The binder covers a surface made mostly of β-strands, where exposed phenylalanines and aliphatic side chains lie among charged residues. This surface belongs to the RCK C-terminal domain of TrkA, a Trk system potassium uptake protein from Escherichia coli O6:H1. The binder is a 121-residue nanobody.

Target sequence: LQVVNFAEGKVSLAVVKAYYGGPLIGNALSTMREHMPHIDTRVAAIFRHDRPIRPQGSTIVEAGDEVFFIAASQHIRAVMSELQR

Starting nanobody: EVQLVESGGRLVRTGGSLRLSCAASGDLSGVIIVGWFRQAPGKEREVVAEIFDSDGLTWHADFVKGRFTISRDNAKNTVYLQMNSLKPEDTAVYYCAAFQILTPRSLYKHWGQGTQVTVSS

The two are predicted to dock like this:
Amino acid sequence: LQVVNFAEGKVSLAVVKAYYGGPLIGNALSTMREHMPHIDTRVAAIFRHDRPIRPQGSTIVEAGDEVFFIAASQHIRAVMSELQR
Amino acid sequence: EVQLVESGGRLVRTGGSLRLSCAASGDLSGVIIVGWFRQAPGKEREVVAEIFDSDGLTWHADFVKGRFTISRDNAKNTVYLQMNSLKPEDTAVYYCAAFQILTPRSLYKHWGQGTQVTVSS
């Protein structure tokens, strides 16, 4: 799992694999704030079946997707922990 | 195979304005961030501004806030840097870069060839 920094270290990108029964599965990206209302985070990219998918609000995350998140660097670990629960 | 071509750099007077363009081509799938960087003679390359593909969020370095604005035109696959209130210390070669996720484990950085901006007194 790779964490990469942008904006002079203020913003981080990380990846989480979506699993069956997890918080990412079955919801459109536009509803993701309901799962993490306290943390400002954004989906930057999704890989599905080894192919990149441009994320849209209507995109539904499926089991096995690798979802790339952007968040403030101080929050990136909390985002990853919450999404890997 | 991401290709980036900068344009618009030229000589301008202090206080002037200039817009740089970065035209992107090739397979852009997986590109998540496009940024402007600059390198003055004898200095390290430094980030000026970045724009995030997914939502268009922008970030600008403190030394350019209020003067420079990054933006994009998705129909043209082009990212711009509007430069206002230019100062001699803004003189540099300006590069655009694209950050692409090629696999879940790799982030690749693509650079353009750069465009020269010179700000005279």

All structures and binding effects here come from computation, not measurement. Residues are numbered sequentially along each chain, not by an antibody scheme. Every edit is made in the nanobody, and each design is built on and compared with the reference: the best design so far, initially the starting sequence.

Problem: T103 in CDR3 only grazes target F47. What does T103S do to predicted binding?

Solution: Predicted binding is about the same, and the reference stays. S103 brushes target F47 and F68, while binder S54 loses its hydrogen bond to the backbone of target V43. The threonine methyl group probably contributes little here.

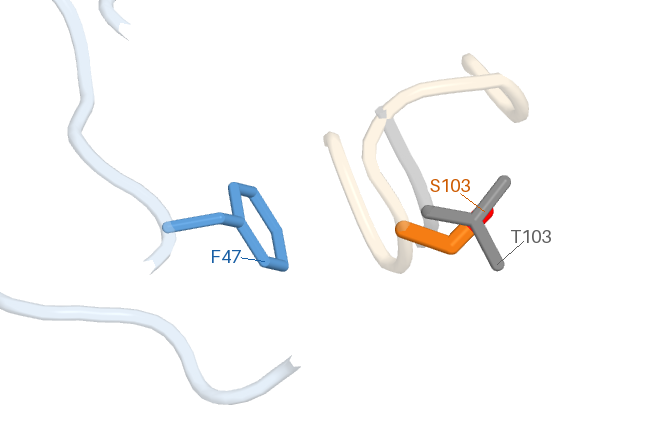
T103S beside target F47, with the old side chain gray, the new one orange and target residues blue. Here and below, any dashes link polar atoms that lie close in one sampled model; the text counts only contacts that most of the models share.

Problem: S54 in CDR2 hydrogen-bonds to the backbone of target V43 and rests against A44. How does S54V fare?

Solution: Predicted affinity rises, and S54V joins the reference. Valine gives up the hydrogen bond but packs against target R42 and I70. Binder F52 also gains contact with target F6, while binder D55 stops packing against R42. Nonpolar contact seems to suit this spot better than a hydroxyl does.

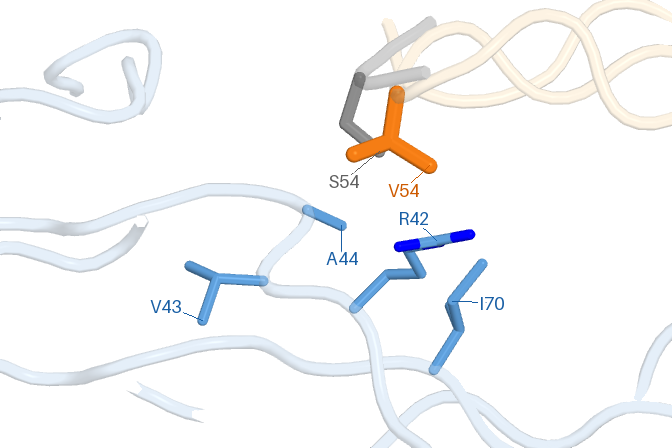
S54V with target R42, V43, A44 and I70.

Problem: D55 in CDR2 forms a salt bridge with target R42, and F99 in CDR3 lies against target F6. What follows from D55F+F99N?

Solution: Predicted binding is far weaker, so neither edit is kept. The nanobody cannot be placed reliably, leaving its new contacts unknown. Removing both a charge pair and an aromatic contact is a plausible cause, but their shares cannot be separated.

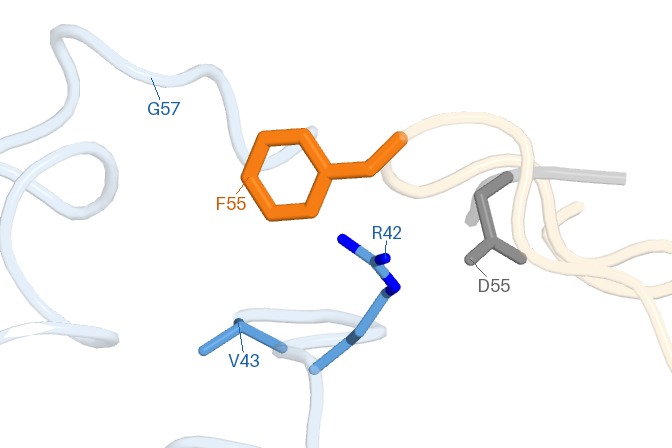
D55F with target R42, V43 and G57.

Problem: I33 in CDR1 touches target F6, and I101 in CDR3 sits against target F47 and F68. Where does I33V+I101M rank?

Solution: It ranks about level with the reference and is not adopted. Both new side chains keep the same partners, suggesting some tolerance for different hydrophobic shapes. Binder P104 gains target F68 and binder R105 pairs with target D50, while binder I32 loses target A44.

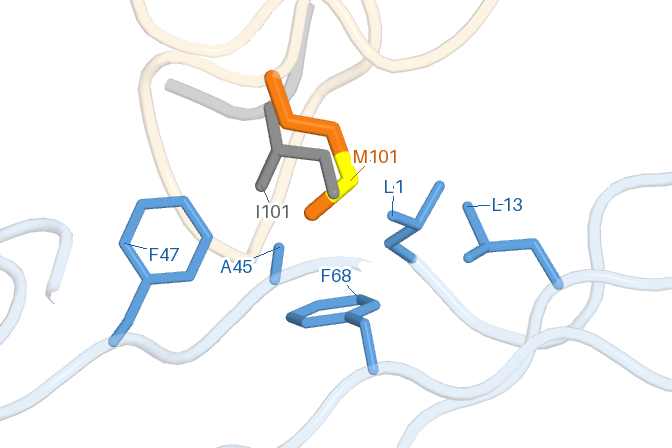
I101M with target L1, L13, A45, F47 and F68.

Problem: F52 in CDR2 contacts target F6, V11 and I70, while binder I101 meets target F47 and F68. What is the effect of F52T+I101W?

Solution: Predicted affinity falls sharply, and the reference stands. No dependable binding pose emerges. Threonine may be too small to cover the hydrophobic patch, or tryptophan too bulky for its site, or both.

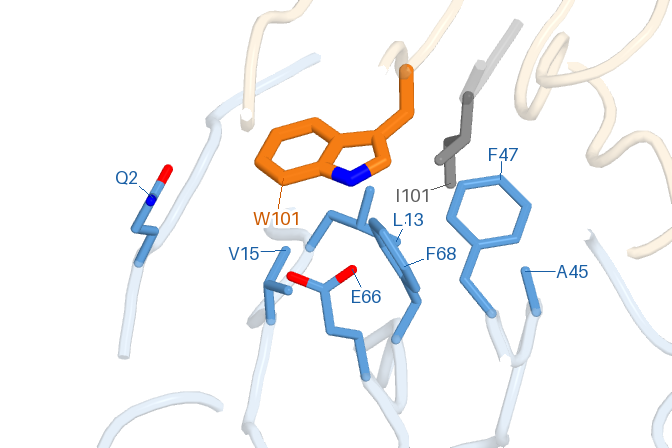
I101W with target Q2, L13, V15, A45, F47, E66 and F68.

Problem: Binder F99 meets the ring of target F6. What happens with F99L alone?

Solution: The edit is predicted to weaken binding and is dropped. Leucine still reaches F6, but binder L107 loses contact with that ring, and binder V54 with target R42. An aromatic side chain probably fits F6 better and may help organize the neighboring packing.

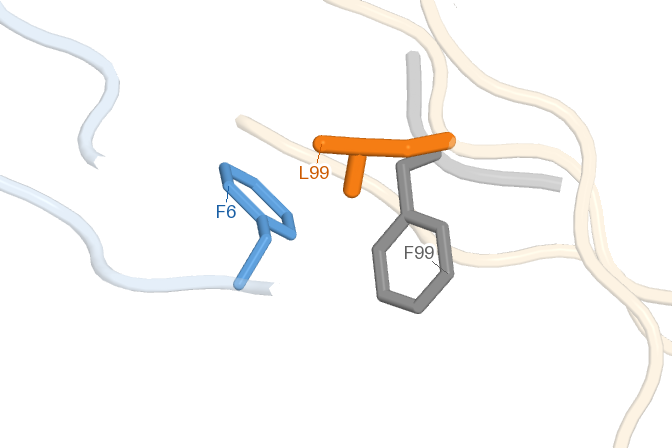
F99L beside target F6.

Problem: D53 in CDR2 makes a salt bridge with target R54. How does D53N compare?

Solution: Predicted affinity is essentially unchanged, so the reference keeps D53. In place of the salt bridge, asparagine hydrogen-bonds to the backbone of target A44. One polar interaction appears to compensate for the other.

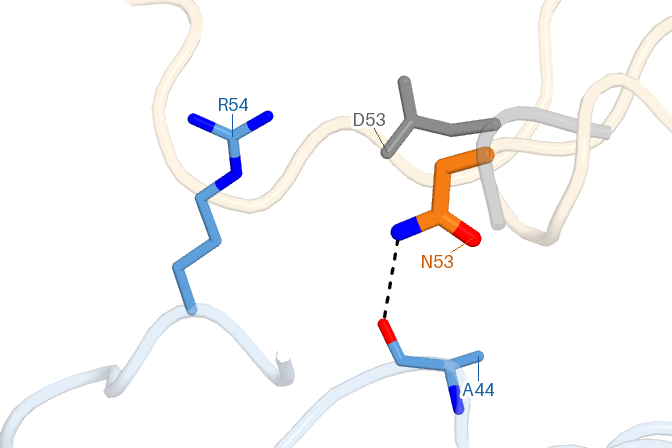
D53N with target A44 and R54.

Problem: In CDR1, S29 makes only glancing contact with target P52, and I33 leans on target F6. What does S29L+I33V do?

Solution: Predicted binding is stronger, and both edits enter the reference. L29 packs against P52, while V33 keeps its contact with F6. The added hydrophobic contact with the proline ring is a likely explanation, although neither edit is tested alone.

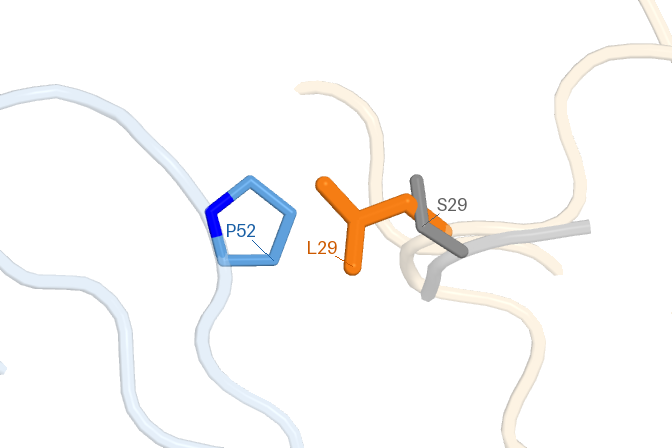
S29L beside target P52.

Problem: Binder I101 rests on target F47 and F68. Does moving the side chain's branch point with I101L matter?

Solution: The ranking hardly moves, and I101 stays. Leucine contacts both rings, and binder P104 picks up target F68. As with methionine earlier, this patch seems to accept another aliphatic side chain of similar size.

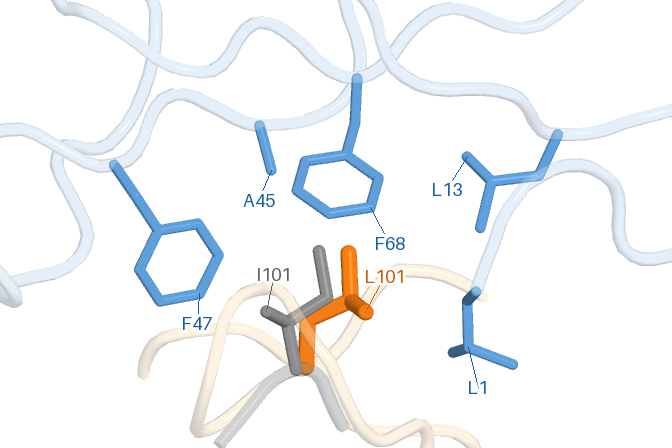
I101L with target L1, L13, A45, F47 and F68.

Problem: Binder F52 covers target F6, V11 and I70; binder D53 and D55 pair with target R54 and R42, respectively; and binder P104 meets target F47 and E66. How does F52Y+D53I+D55S+P104S fare?

Solution: It ranks far worse and is set aside. Its pose is too uncertain to assign contacts. The edits remove two negative charges and add hydroxyls at two packing sites, and any of these changes could contribute.

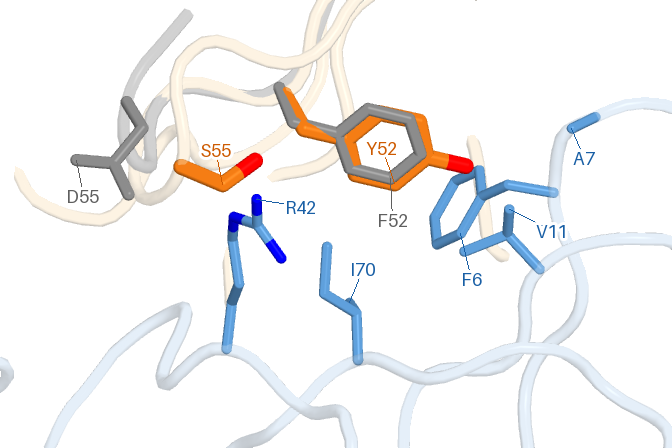
F52Y and D55S, laid onto the reference's pose, with target F6, A7, V11, R42 and I70.

Problem: Binder F99 still lies against target F6, now in a reference carrying L29 and V33. What does F99L do in this setting?

Solution: Predicted affinity decreases again, so F99 remains. Leucine keeps contact with F6, and binder R105 gains salt bridges to target D50 and E66. The contacts alone do not explain the drop, but the same result in two backgrounds suggests a preference for ring-to-ring packing.

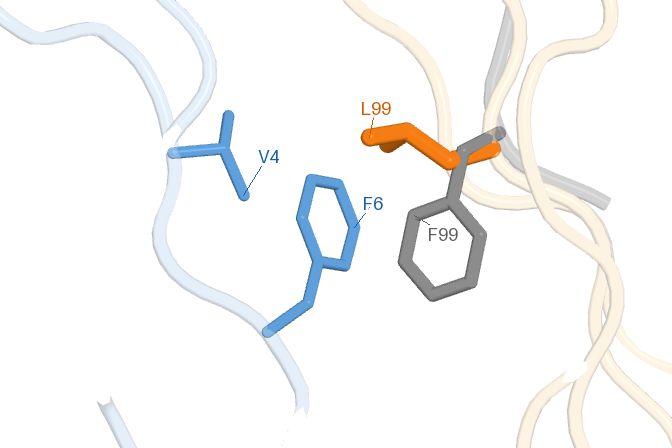
F99L with target V4 and F6.

Problem: E50 in CDR2 packs against target F6 and hydrogen-bonds to the backbone of target A7. What is expected of E50L?

Solution: Predicted binding is much weaker, and the edit is rejected. Leucine touches both F6 and A7, but its side chain cannot form the hydrogen bond. That bond probably anchors the target loop, and covering a backbone polar group without offering it a partner may add a penalty.

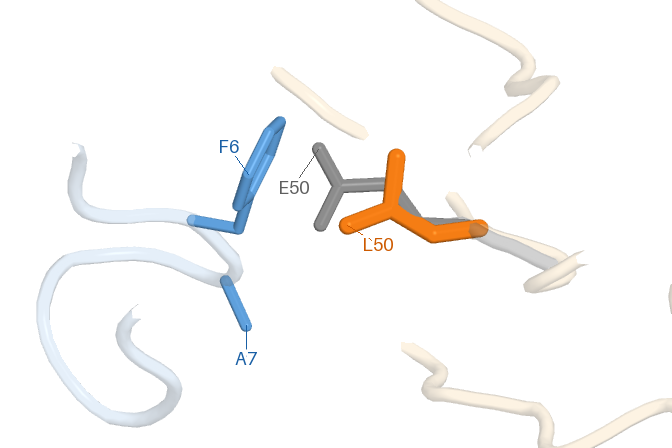
E50L with target F6 and A7.

Problem: Binder V33 touches target F6, and binder V54 touches target R42, A44 and I70. On either side of V54, D53 and D55 form salt bridges with target R54 and R42. Where does V33I+D53N+V54D+D55G rank?

Solution: This design ranks worse, leaving the reference as it is. I33 still meets F6, and D54 both packs against R42 and takes over the salt bridge, but N53 and G55 make no lasting contact with the target. Shifting the charge may not repay the loss of valine's packing, and glycine may loosen the loop.

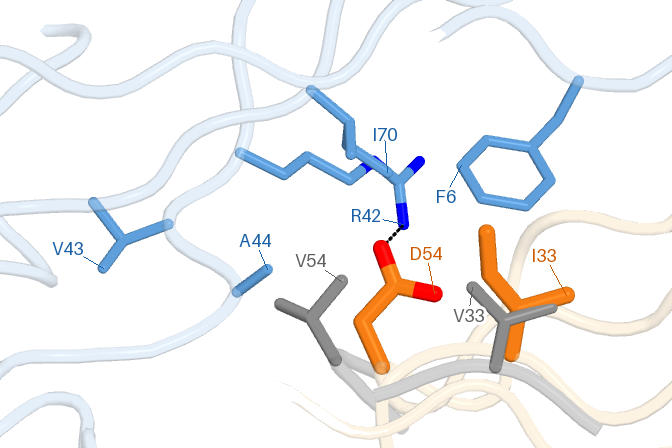
V54D and V33I with target F6, R42, V43, A44 and I70.

Problem: Binder D55 pairs with target R42, and binder I101 contacts target F47 and F68. What does D55N+I101P change?

Solution: Predicted affinity falls, and neither edit is carried forward. N55 only skims target R42 and I70, while P101 retains both aromatic partners. The missing salt bridge is a reasonable suspect, though proline could also strain CDR3.

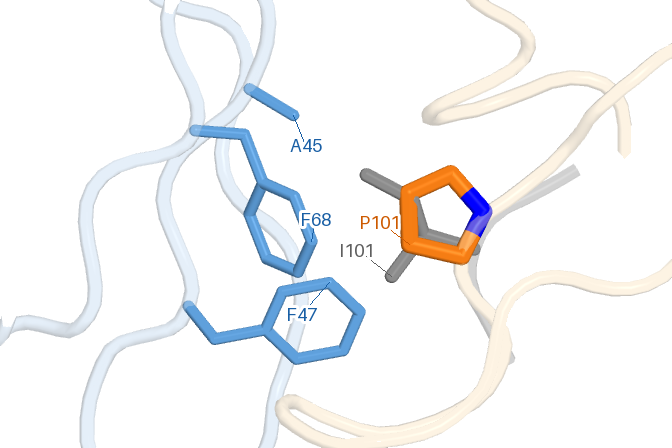
I101P with target A45, F47 and F68.

Problem: G30 in CDR1 scarcely reaches target P52. Binder F52 contacts target F6, V11 and I70, binder D55 pairs with target R42, and binder F99 meets target F6. How does G30Y+F52A+D55S+F99Y compare?

Solution: Predicted affinity decreases steeply, and the reference holds. Y30 packs against target A45, F47, P52 and P55 and hydrogen-bonds to the backbones of I46 and I53. Binder L57 and W59 also gain contacts, and Y99 stays on F6. However, A52 keeps only target I70, S55 loses the salt bridge, and binder E50 no longer packs against F6. The gains apparently cannot offset these losses in CDR2, though no single edit can be blamed.

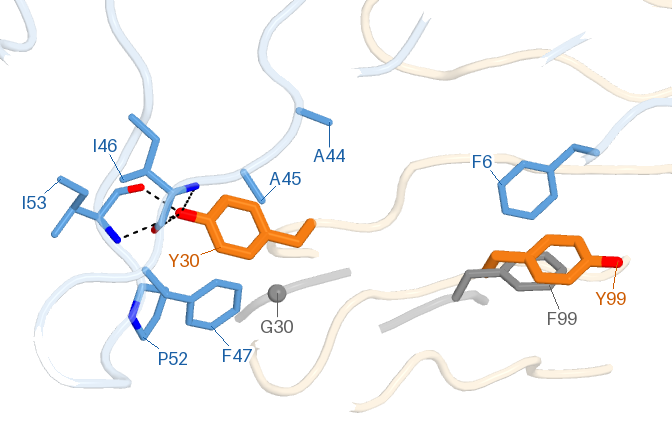
G30Y and F99Y with target F6, A44, A45, I46, F47, P52 and I53.

Problem: W59 in CDR2 lies over the target loop residues A7 and E8. What does W59R do?

Solution: The edit is predicted to weaken binding, so W59 is retained. Arginine contacts target A7 and V11 and forms no salt bridge with E8, while binder D55 gains packing against target R42. The broad indole ring probably covers this loop better than a flexible charged chain.

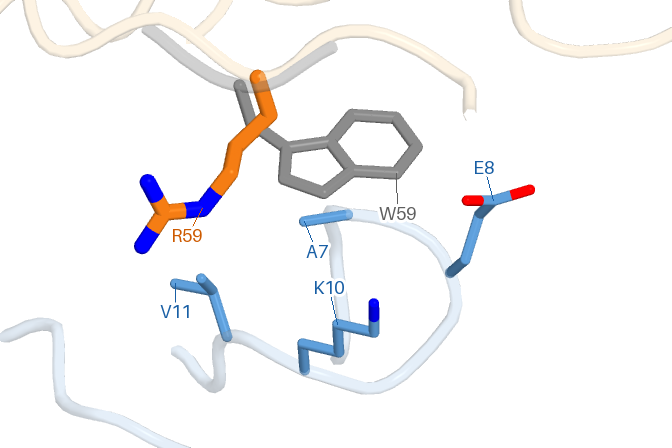
W59R with target A7, E8, K10 and V11.

Problem: Binder L28 has no consistent target contact, and binder I32 touches target L13 and A44. Binder D53 pairs with target R54, and binder L102 grazes target F47. What results from L28T+I32V+D53N+L102V?

Solution: Predicted affinity increases, and this design becomes the reference. T28 still lacks a steady contact, V32 keeps A44 but not L13, and V102 only brushes F47. N53 packs against A44 and hydrogen-bonds to its backbone. Smaller side chains may let the loops settle more closely, but D53N alone makes little difference in an earlier reference, and the contacts do not clearly explain the gain.

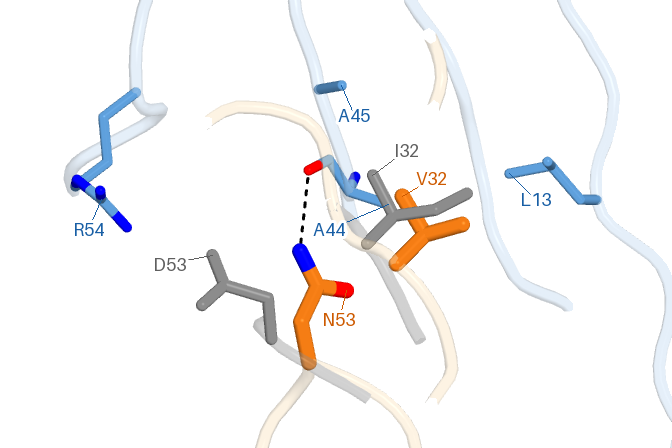
I32V and D53N with target L13, A44, A45 and R54.

The best design overall carries L28T+S29L+I32V+I33V+D53N+S54V+L102V. Its predicted binding is far stronger than that of the starting nanobody, and its interface is modelled with moderate confidence.

Final nanobody: EVQLVESGGRLVRTGGSLRLSCAASGDTLGVVVVGWFRQAPGKEREVVAEIFNVDGLTWHADFVKGRFTISRDNAKNTVYLQMNSLKPEDTAVYYCAAFQIVTPRSLYKHWGQGTQVTVSS

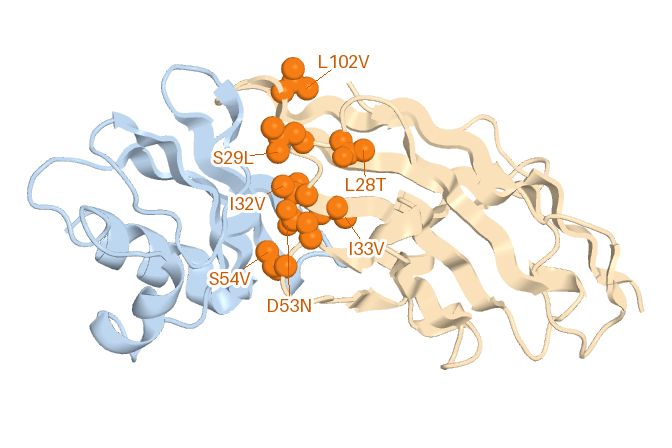
The whole final complex, with the target pale blue, the binder pale orange and side chains that differ from the start as orange spheres.

The predictions favor a binder that surrounds target F6 with V33, E50, F52 and F99. Single edits give the clearest evidence: glutamate at binder position 50, with its hydrogen bond to the target backbone, ranks far above leucine. Phenylalanine is preferred to leucine at 99, tryptophan to arginine at 59, and valine to serine at 54. Combined edits suggest keeping binder F52 over target V11 and I70, binder D55 opposite target R42, and a hydrophobic side chain at 29 against target P52.

There is more freedom at binder position 101, where isoleucine, leucine and methionine all appear to suit target F47 and F68, with binder P104 alongside. Position 53 accepts aspartate or asparagine. The predictions argue against trading polar anchors for hydrophobic bulk, shrinking the central aromatic residues, or relying on extra contacts elsewhere to make up for either loss.